Reading a nanobody interface on a VOC domain-containing protein

This site on a VOC domain-containing protein mixes acidic side chains, greasy patches and exposed backbone. A binder has to cover the nonpolar surface without stranding polar groups that would otherwise bond to water.

Target: MTIRPFHVAFPVINLEETRYFYETILGCTVGRTSEHWIDFNLFGHQITAHLCSKNSHEVSVNLVDGKKVPVQHWGVILEMKEWQVLAEKLKASQITFVIEPYLRFKGEVGEQATMFFLDPSGNALEFKAFRDDQSIFAK

Starting nanobody: EVQLVESGGGLVQTGGSLRLSCTASGSISNIHRMGWYRQVPGTQYELVAGIFNYGFITYEDSVKGRFTISRDNAKNTLYLQMNSLKPEDTGMYYCAGLDLAALRWSWGQGTQVTVSS

Predicted structure:
Amino acid sequence: MTIRPFHVAFPVINLEETRYFYETILGCTVGRTSEHWIDFNLFGHQITAHLCSKNSHEVSVNLVDGKKVPVQHWGVILEMKEWQVLAEKLKASQITFVIEPYLRFKGEVGEQATMFFLDPSGNALEFKAFRDDQSIFAK
Amino acid sequence: EVQLVESGGGLVQTGGSLRLSCTASGSISNIHRMGWYRQVPGTQYELVAGIFNYGFITYEDSVKGRFTISRDNAKNTLYLQMNSLKPEDTGMYYCAGLDLAALRWSWGQGTQVTVSS
Repeated sequence: MTIRPFHVAFPVINLEETRYFYETILGCTVGRTSEHWIDFNLFGHQITAHLCSKNSHEVSVNLVDGKKVPVQHWGVILEMKEWQVLAEKLKASQITFVIEPYLRFKGEVGEQATMFFLDPSGNALEFKAFRDDQSIFAK
Repeated sequence: EVQLVESGGGLVQTGGSLRLSCTASGSISNIHRMGWYRQVPGTQYELVAGIFNYGFITYEDSVKGRFTISRDNAKNTLYLQMNSLKPEDTGMYYCAGLDLAALRWSWGQGTQVTVSS
């Protein structure tokens, strides 16, 4: 049984800078566009940037391994090799990470790779990979 | 938490030039996105120009070719060179950026730009 694509919409303050980030930096393909929104293919999932002229934005945060991270974030759990390729591409593109690529729970059940960064409008993204995919939904 | 202070605004005639400066209390290389915003009285803020650490620069359409954004990381300063000014450019100009250590936007107090006919 094939998992169906996920859909997320998010606000952005400028479509040109958003397209550059998602298409050129992150490697998404561009789908439908308008003057007010852009569809992206993020690893098989549809994400849609909506132009919003408002910029009022306190971000709720939690602590993760002693670092502040935005509560609201999205991303994909990738195969470990695919995650590593993305991490190297992002480092080479000189983006600034909220949490640089690293291993959580190293040596433990549920060991996972993670990284956090922001898009141009401050939306948070997290990409993860597990050492063993059986751990994704483990208790 | 970074603090931002603008300077360089003033009164100038149509066709004139101004250079705005925004000085940060800390390293601007750790601010995810820096930009200049403006507000004409009775309107919402609009992005005038933005600059990212990965080299992307964007301009609002009406200022392309007339305004130039730049940064000097050694001086922790963001600049906006405004040439060929028009009365429509009149407004309060703010420097802003997302502080990655605080995970919130920092805004300056603003500097007034007034362009006379």

Numbering runs sequentially along each chain rather than following an antibody scheme. Every structure and binding outcome here is computed, not measured. Each design is built on and compared with the reference, the best design so far.

1. Q: Binder Trp105, in CDR3, only grazes target Ser121. What happens to binding with W105T?

A: Predicted binding improves, and this design becomes the reference. Thr105 has no steady contact, but binder Ser29 and Thr58 gain hydrogen bonds to target Thr96 and Glu17, respectively. The benefit may be indirect.

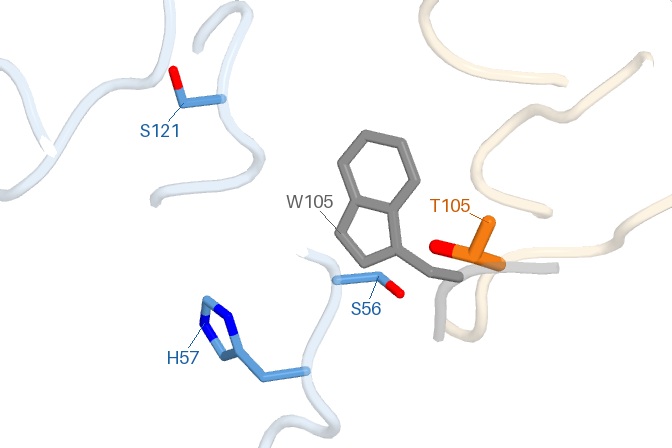
W105T near target Ser56, His57 and Ser121, with the old side chain gray, the new orange and target residues blue. Here and below, any dashes link polar atoms that lie close in one sampled model; some don't hold up in repeat predictions, and the text doesn't count them.

2. Q: Binder His32, in CDR1, lies against target Leu118 and Pro120 and bonds to the Asp119 backbone. Binder Thr58, in CDR2, bonds to target Glu17. Would H32R with T58E hurt the grip?

A: Yes, predicted binding falls sharply, and no reliable pose emerges. Arginine may be too long, or the new glutamate may repel the target's acids.

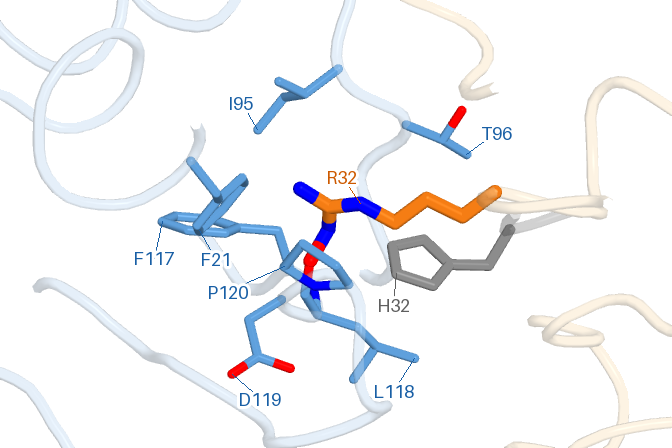
H32R near target Leu118, Asp119 and Pro120.

3. Q: Binder Tyr54, in CDR2, nestles among target Tyr20, Phe21, Ile25 and Ile95, while His32 holds the Leu118–Pro120 stretch. What follows from H32I with Y54N?

A: Decline, predicted to be large. The binder shifts, with Ile32 against target Thr96 and Leu118, and Asn54 against Gln94 and bonded to the Ser93 backbone. Losing both a backbone bond and the ring's nonpolar contacts is a plausible cause.

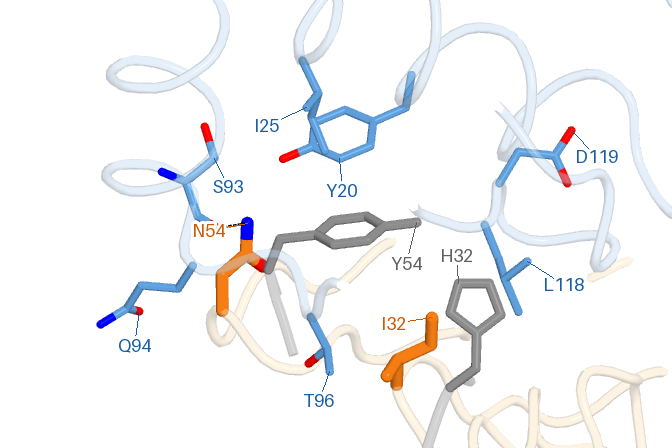
Y54N and H32I near target Tyr20, Ser93, Gln94 and Leu118.

4. Q: Binder Arg104, in CDR3, has no steady target contact. What happens with R104Y?

A: Binding probably deteriorates greatly. Tyr104 finds no steady partner either, yet the pose moves and binder His32 leaves target Leu118. Local contacts do not explain this.

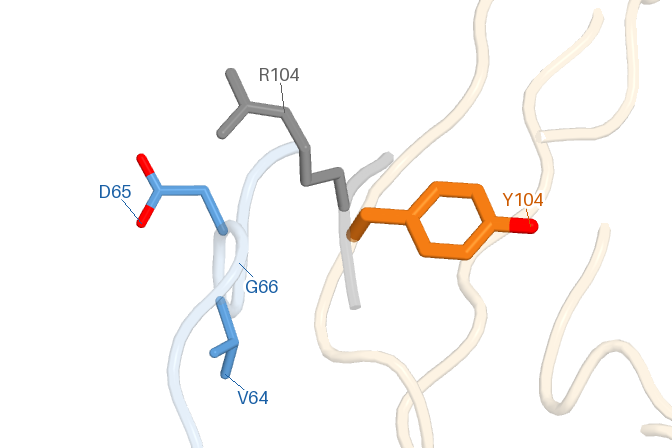
R104Y near target Val64, Asp65 and Gly66, with the designs superimposed.

5. Q: Binder Asn53, in CDR2, bonds to target Thr96, and Leu100, in CDR3, rests on target Thr96 and Leu118. Would N53S with L100V weaken binding?

A: No, binding is predicted to improve, making this the reference. Ser53 keeps the bond and adds others to the backbone of target Gln94 and Thr96, while Val100 retains only Thr96. A shorter polar side chain may fit closer to the strand, though neither swap is tested alone.

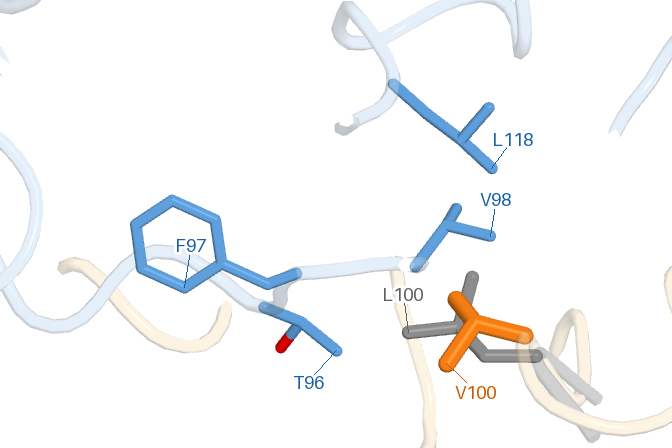
L100V near target Thr96, Val98 and Leu118.

6. Q: Binder Phe52, in CDR2, contacts target Glu17 and Pro120. Binder Leu103, in CDR3, covers target Val61, Lys68, Val69 and Pro70. What verdict describes F52W with L103I?

A: Decline, and a steep one in the prediction. Both keep their partners, and Ile103 adds target Val98, but binder Ser29, His32 and Ser53 lose backbone hydrogen bonds. The larger ring or altered branching may disturb the seating.

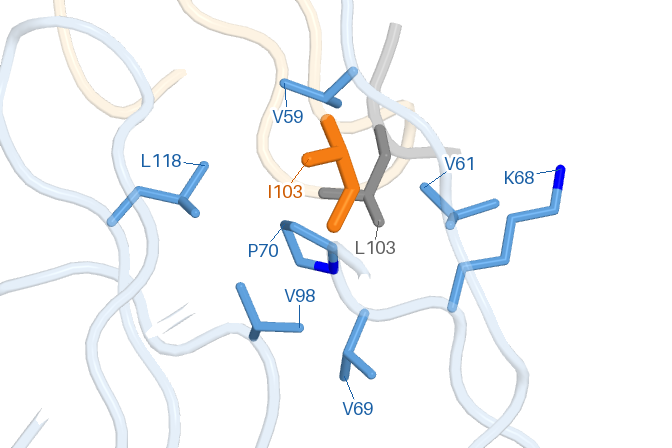
L103I near target Val61, Lys68, Val69, Pro70 and Val98.

7. Q: Binder His32 touches target Leu118 and bonds to the Asp119 backbone. What does H32N alone do?

A: Binding probably weakens. Asn32 merely brushes target Thr96, Leu118 and Asp119. Histidine seems to combine reach, a flat packing face and hydrogen bonding in a way the replacements do not.

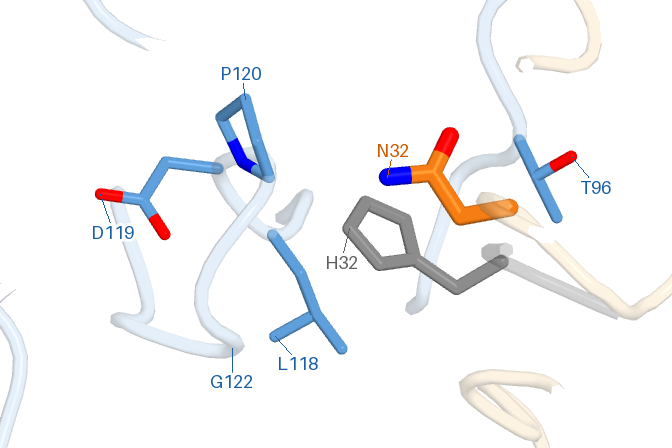
H32N near target Thr96, Leu118 and Asp119.

8. Q: Binder Tyr54 sits among target Tyr20, Phe21, Ile25 and Ile95. Would Y54D hurt the grip?

A: Yes, severely, according to the prediction. The pose shifts, and Asp54 keeps only target Tyr20, now with a hydrogen bond. A small charged group probably cannot replace a ring in this greasy pocket.

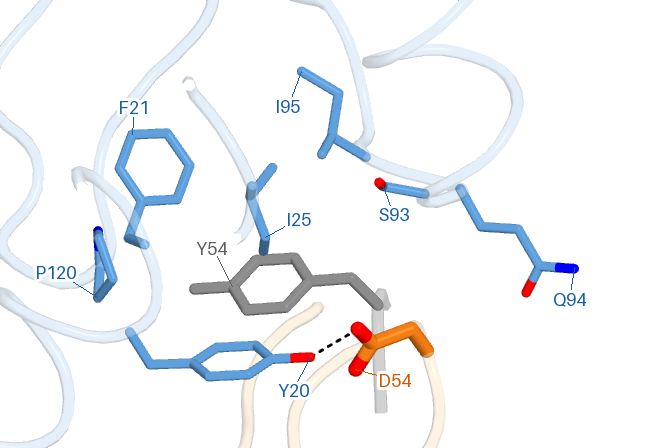
Y54D near target Tyr20, Phe21, Ile25 and Ile95.

9. Q: Binder Phe52 meets target Glu17 and Pro120, and Phe56, also in CDR2, lies along target Glu16, Glu17 and Tyr20. What does F52N with F56L bring?

A: Decline, computed as large, with no trustworthy pose. Removing both rings probably uncovers too much of the target helix, but their shares cannot be separated.

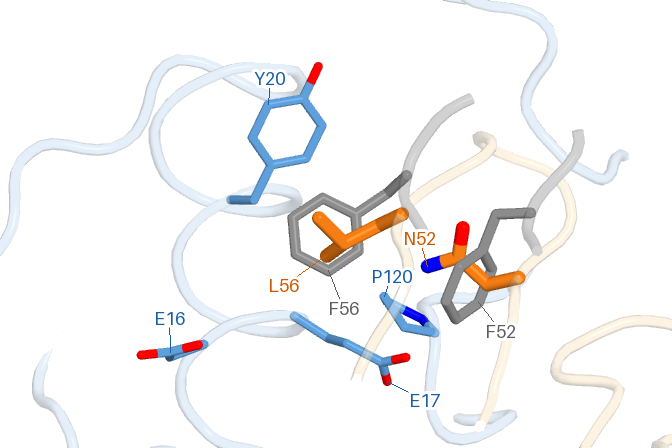
F56L and F52N near target Glu16, Glu17, Tyr20 and Pro120.

10. Q: Binder Phe52 rests on target Glu17 and Pro120, while Ser53 bonds to target Gln94 and Thr96. What happens with F52Y and S53N?

A: Binding probably deteriorates greatly. Tyr52 keeps its packing and adds a bond to Glu17, but Asn53 loses serine's backbone bonds. Asparagine served in earlier references, so the added hydroxyl may contribute to the loss.

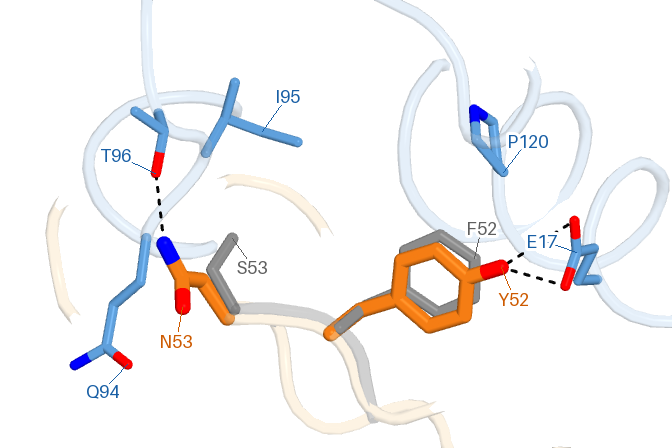
S53N and F52Y near target Glu17, Gln94, Thr96 and Pro120.

11. Q: Binder Arg33, in CDR1, forms a salt bridge with target Glu17, while Arg104 lacks a steady partner. Would R33K with R104G weaken binding?

A: No, predicted binding holds about steady, and the reference stays. Lys33 keeps the bridge and Gly104 has no steady contact, suggesting neither arginine is essential.

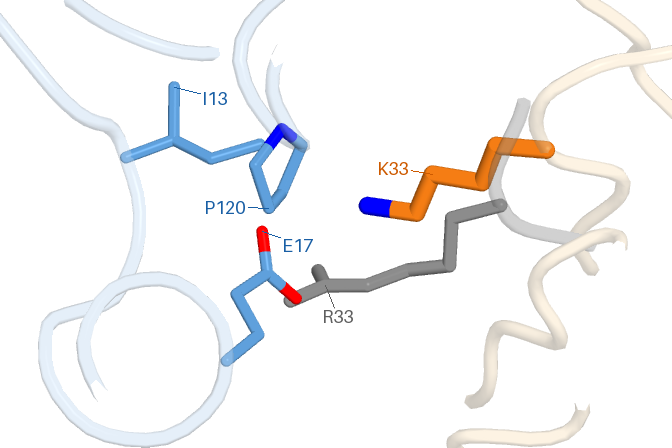
R33K near target Ile13, Glu17 and Pro120.

12. Q: Binder Tyr54 fills the pocket by target Phe21, and Phe56 covers target Glu16, Glu17 and Tyr20. What verdict fits Y54M with F56L?

A: Decline, predicted to be severe, with no dependable pose. Both replacements are nonpolar, so greasiness alone seems insufficient and ring shape may matter.

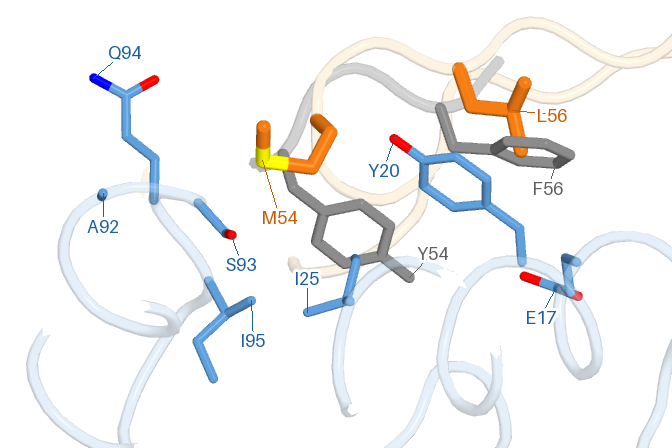
Y54M and F56L near target Glu17, Tyr20, Ile25 and Ile95.

13. Q: Binder Ser53 hydrogen-bonds to target Gln94 and Thr96. What happens with S53V?

A: Binding probably drops sharply. Val53 only skims target Gln94 and Ile95, the pose moves, and binder His32 loses its hold. Valine's side chain cannot hydrogen-bond, and its branching may crowd the backbone.

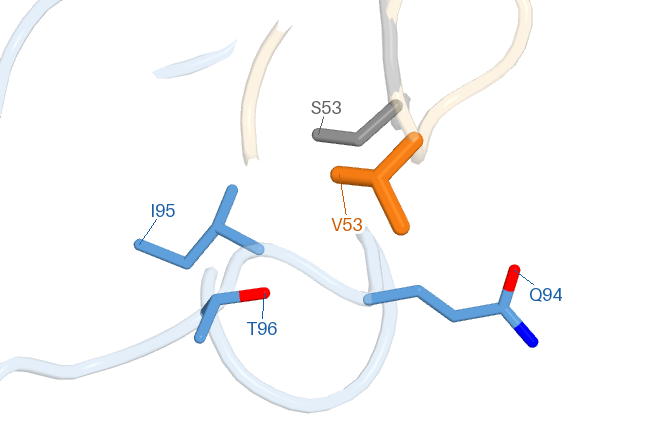
S53V near target Gln94, Ile95 and Thr96.

14. Q: Binder Asn30, in CDR1, grazes target Thr96, and Tyr54 contacts target Tyr20, Phe21, Ile25 and Ile95. Would N30L with Y54F hurt the grip?

A: No, binding is expected to stay about level, so the reference remains. Leu30 is equally peripheral, and Phe54 keeps every partner but Ile25. The ring apparently matters more than its hydroxyl.

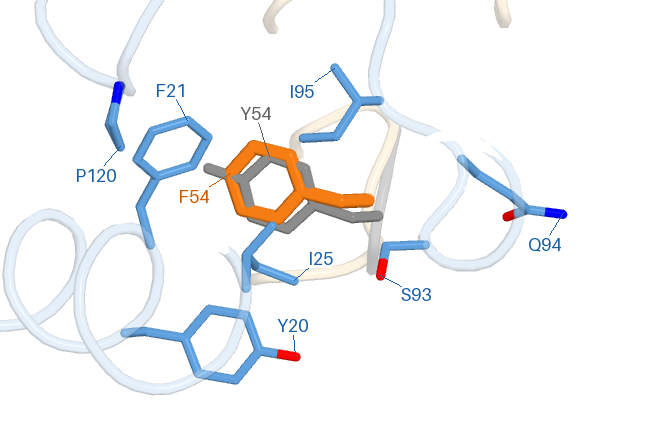
Y54F near target Tyr20, Phe21, Ile25 and Ile95.

15. Q: Binder Tyr54 and Phe56 both touch target Tyr20, with Phe21 and Glu17 among their respective neighbours. What follows from Y54R with F56Y?

A: Decline, computed as large, and the pose is uncertain. Putting a charge in the nonpolar pocket is the likelier cause, though both swaps could contribute.

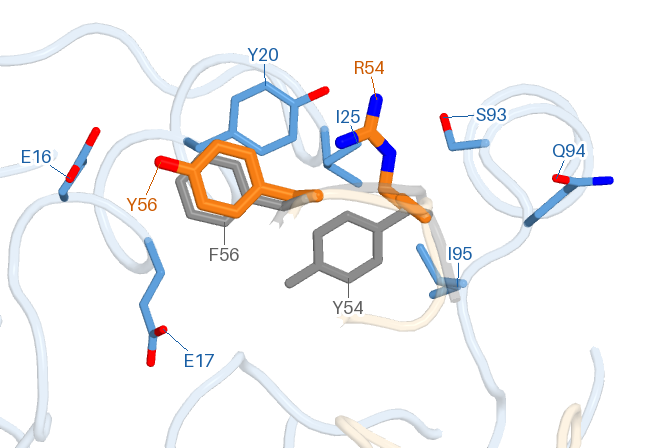
Y54R and F56Y near target Glu17, Tyr20 and Ile95, with the designs superimposed.

16. Q: Binder Phe56 lies on target Glu16, Glu17 and Tyr20, and Leu103 on target Val61 and Lys68–Pro70. What happens with F56Y and L103F?

A: Binding probably stays level, leaving the reference unchanged. Tyr56 keeps Glu17 and Tyr20, while Phe103 covers target Lys68, Pro70, Val98 and Leu118. Both spots seem tolerant of these rings, which points further toward Arg54 in the previous design.

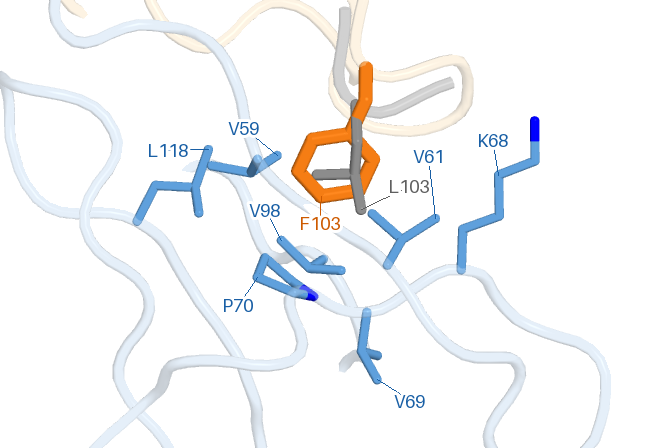
L103F near target Lys68, Pro70, Val98 and Leu118.

17. Q: Binder Arg33 pairs with target Glu17, and Leu98, in CDR3, leans on target Leu118. Would R33K with L98K weaken binding?

A: No, predicted binding improves, and this becomes the reference. Yet Lys33 only brushes target Ile13 and Glu17, and Lys98 scarcely reaches Leu118, so contacts do not explain the gain. Added positive charge might suit the acidic surface, but neither swap is isolated.

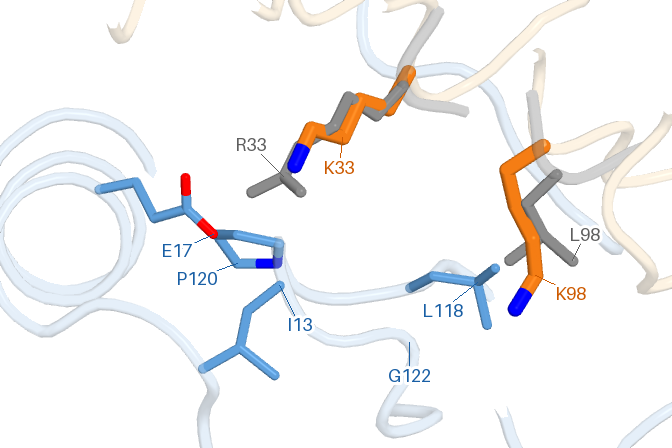
R33K and L98K near target Ile13, Glu17 and Leu118.

18. Q: Binder Phe52 sits against target Glu17 and Pro120. What verdict describes F52P?

A: Decline, predicted to be large. Pro52 hardly reaches Glu17 and loses Pro120, although binder Lys33 and Tyr54 gain polar links to target Glu17. Proline probably leaves a gap and may distort CDR2.

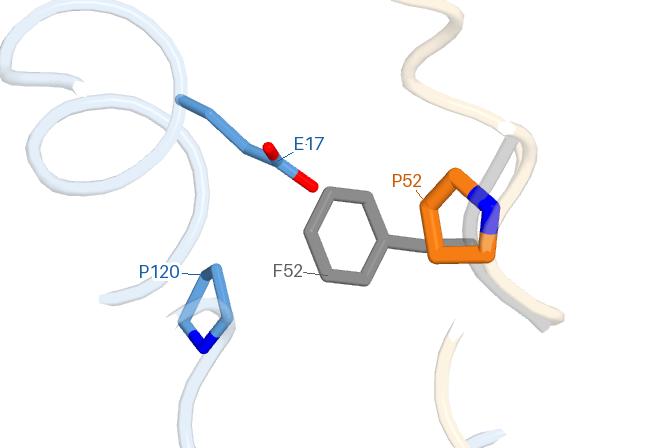
F52P near target Glu17 and Pro120.

Design 17 is the best overall, carrying R33K, N53S, L98K, L100V and W105T. It is predicted to bind far better than the start, with a confidently modelled interface.

Final nanobody: EVQLVESGGGLVQTGGSLRLSCTASGSISNIHKMGWYRQVPGTQYELVAGIFSYGFITYEDSVKGRFTISRDNAKNTLYLQMNSLKPEDTGMYYCAGKDVAALRTSWGQGTQVTVSS

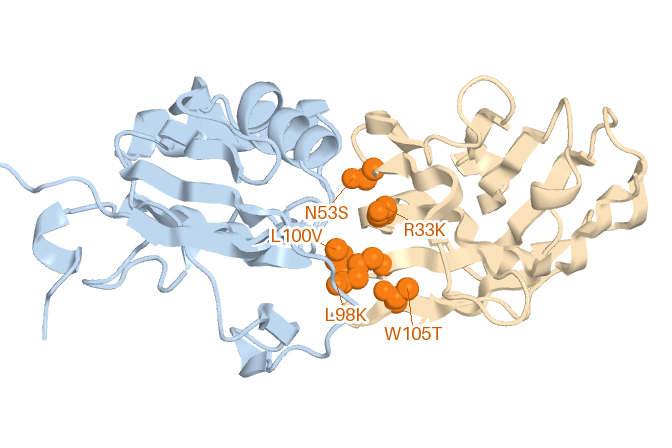
The final complex, with the target pale blue, the binder pale orange and side chains that differ from the start as orange spheres.

The predictions favor an aromatic CDR2: Phe52 against target Glu17 and Pro120, Tyr or Phe at 54 in the pocket around target Tyr20, Phe21 and Ile95, and Phe or Tyr at 56 along the helix. They also favor two polar anchors, binder Ser53 for target Gln94 and Thr96, and binder His32 for the target Asp119 backbone. In CDR3, Val100 by target Thr96 and Val98, and Leu or Phe at 103 by target Pro70, supply nonpolar cover. The best design also has lysines at 33 and 98 and threonine at 105, none a close contact.

The predictions argue against nonaromatic residues at binder position 54, valine at 53, tyrosine at 104 and replacing His32. Every design that alters Phe52 also fares badly, even when it gains a hydrogen bond.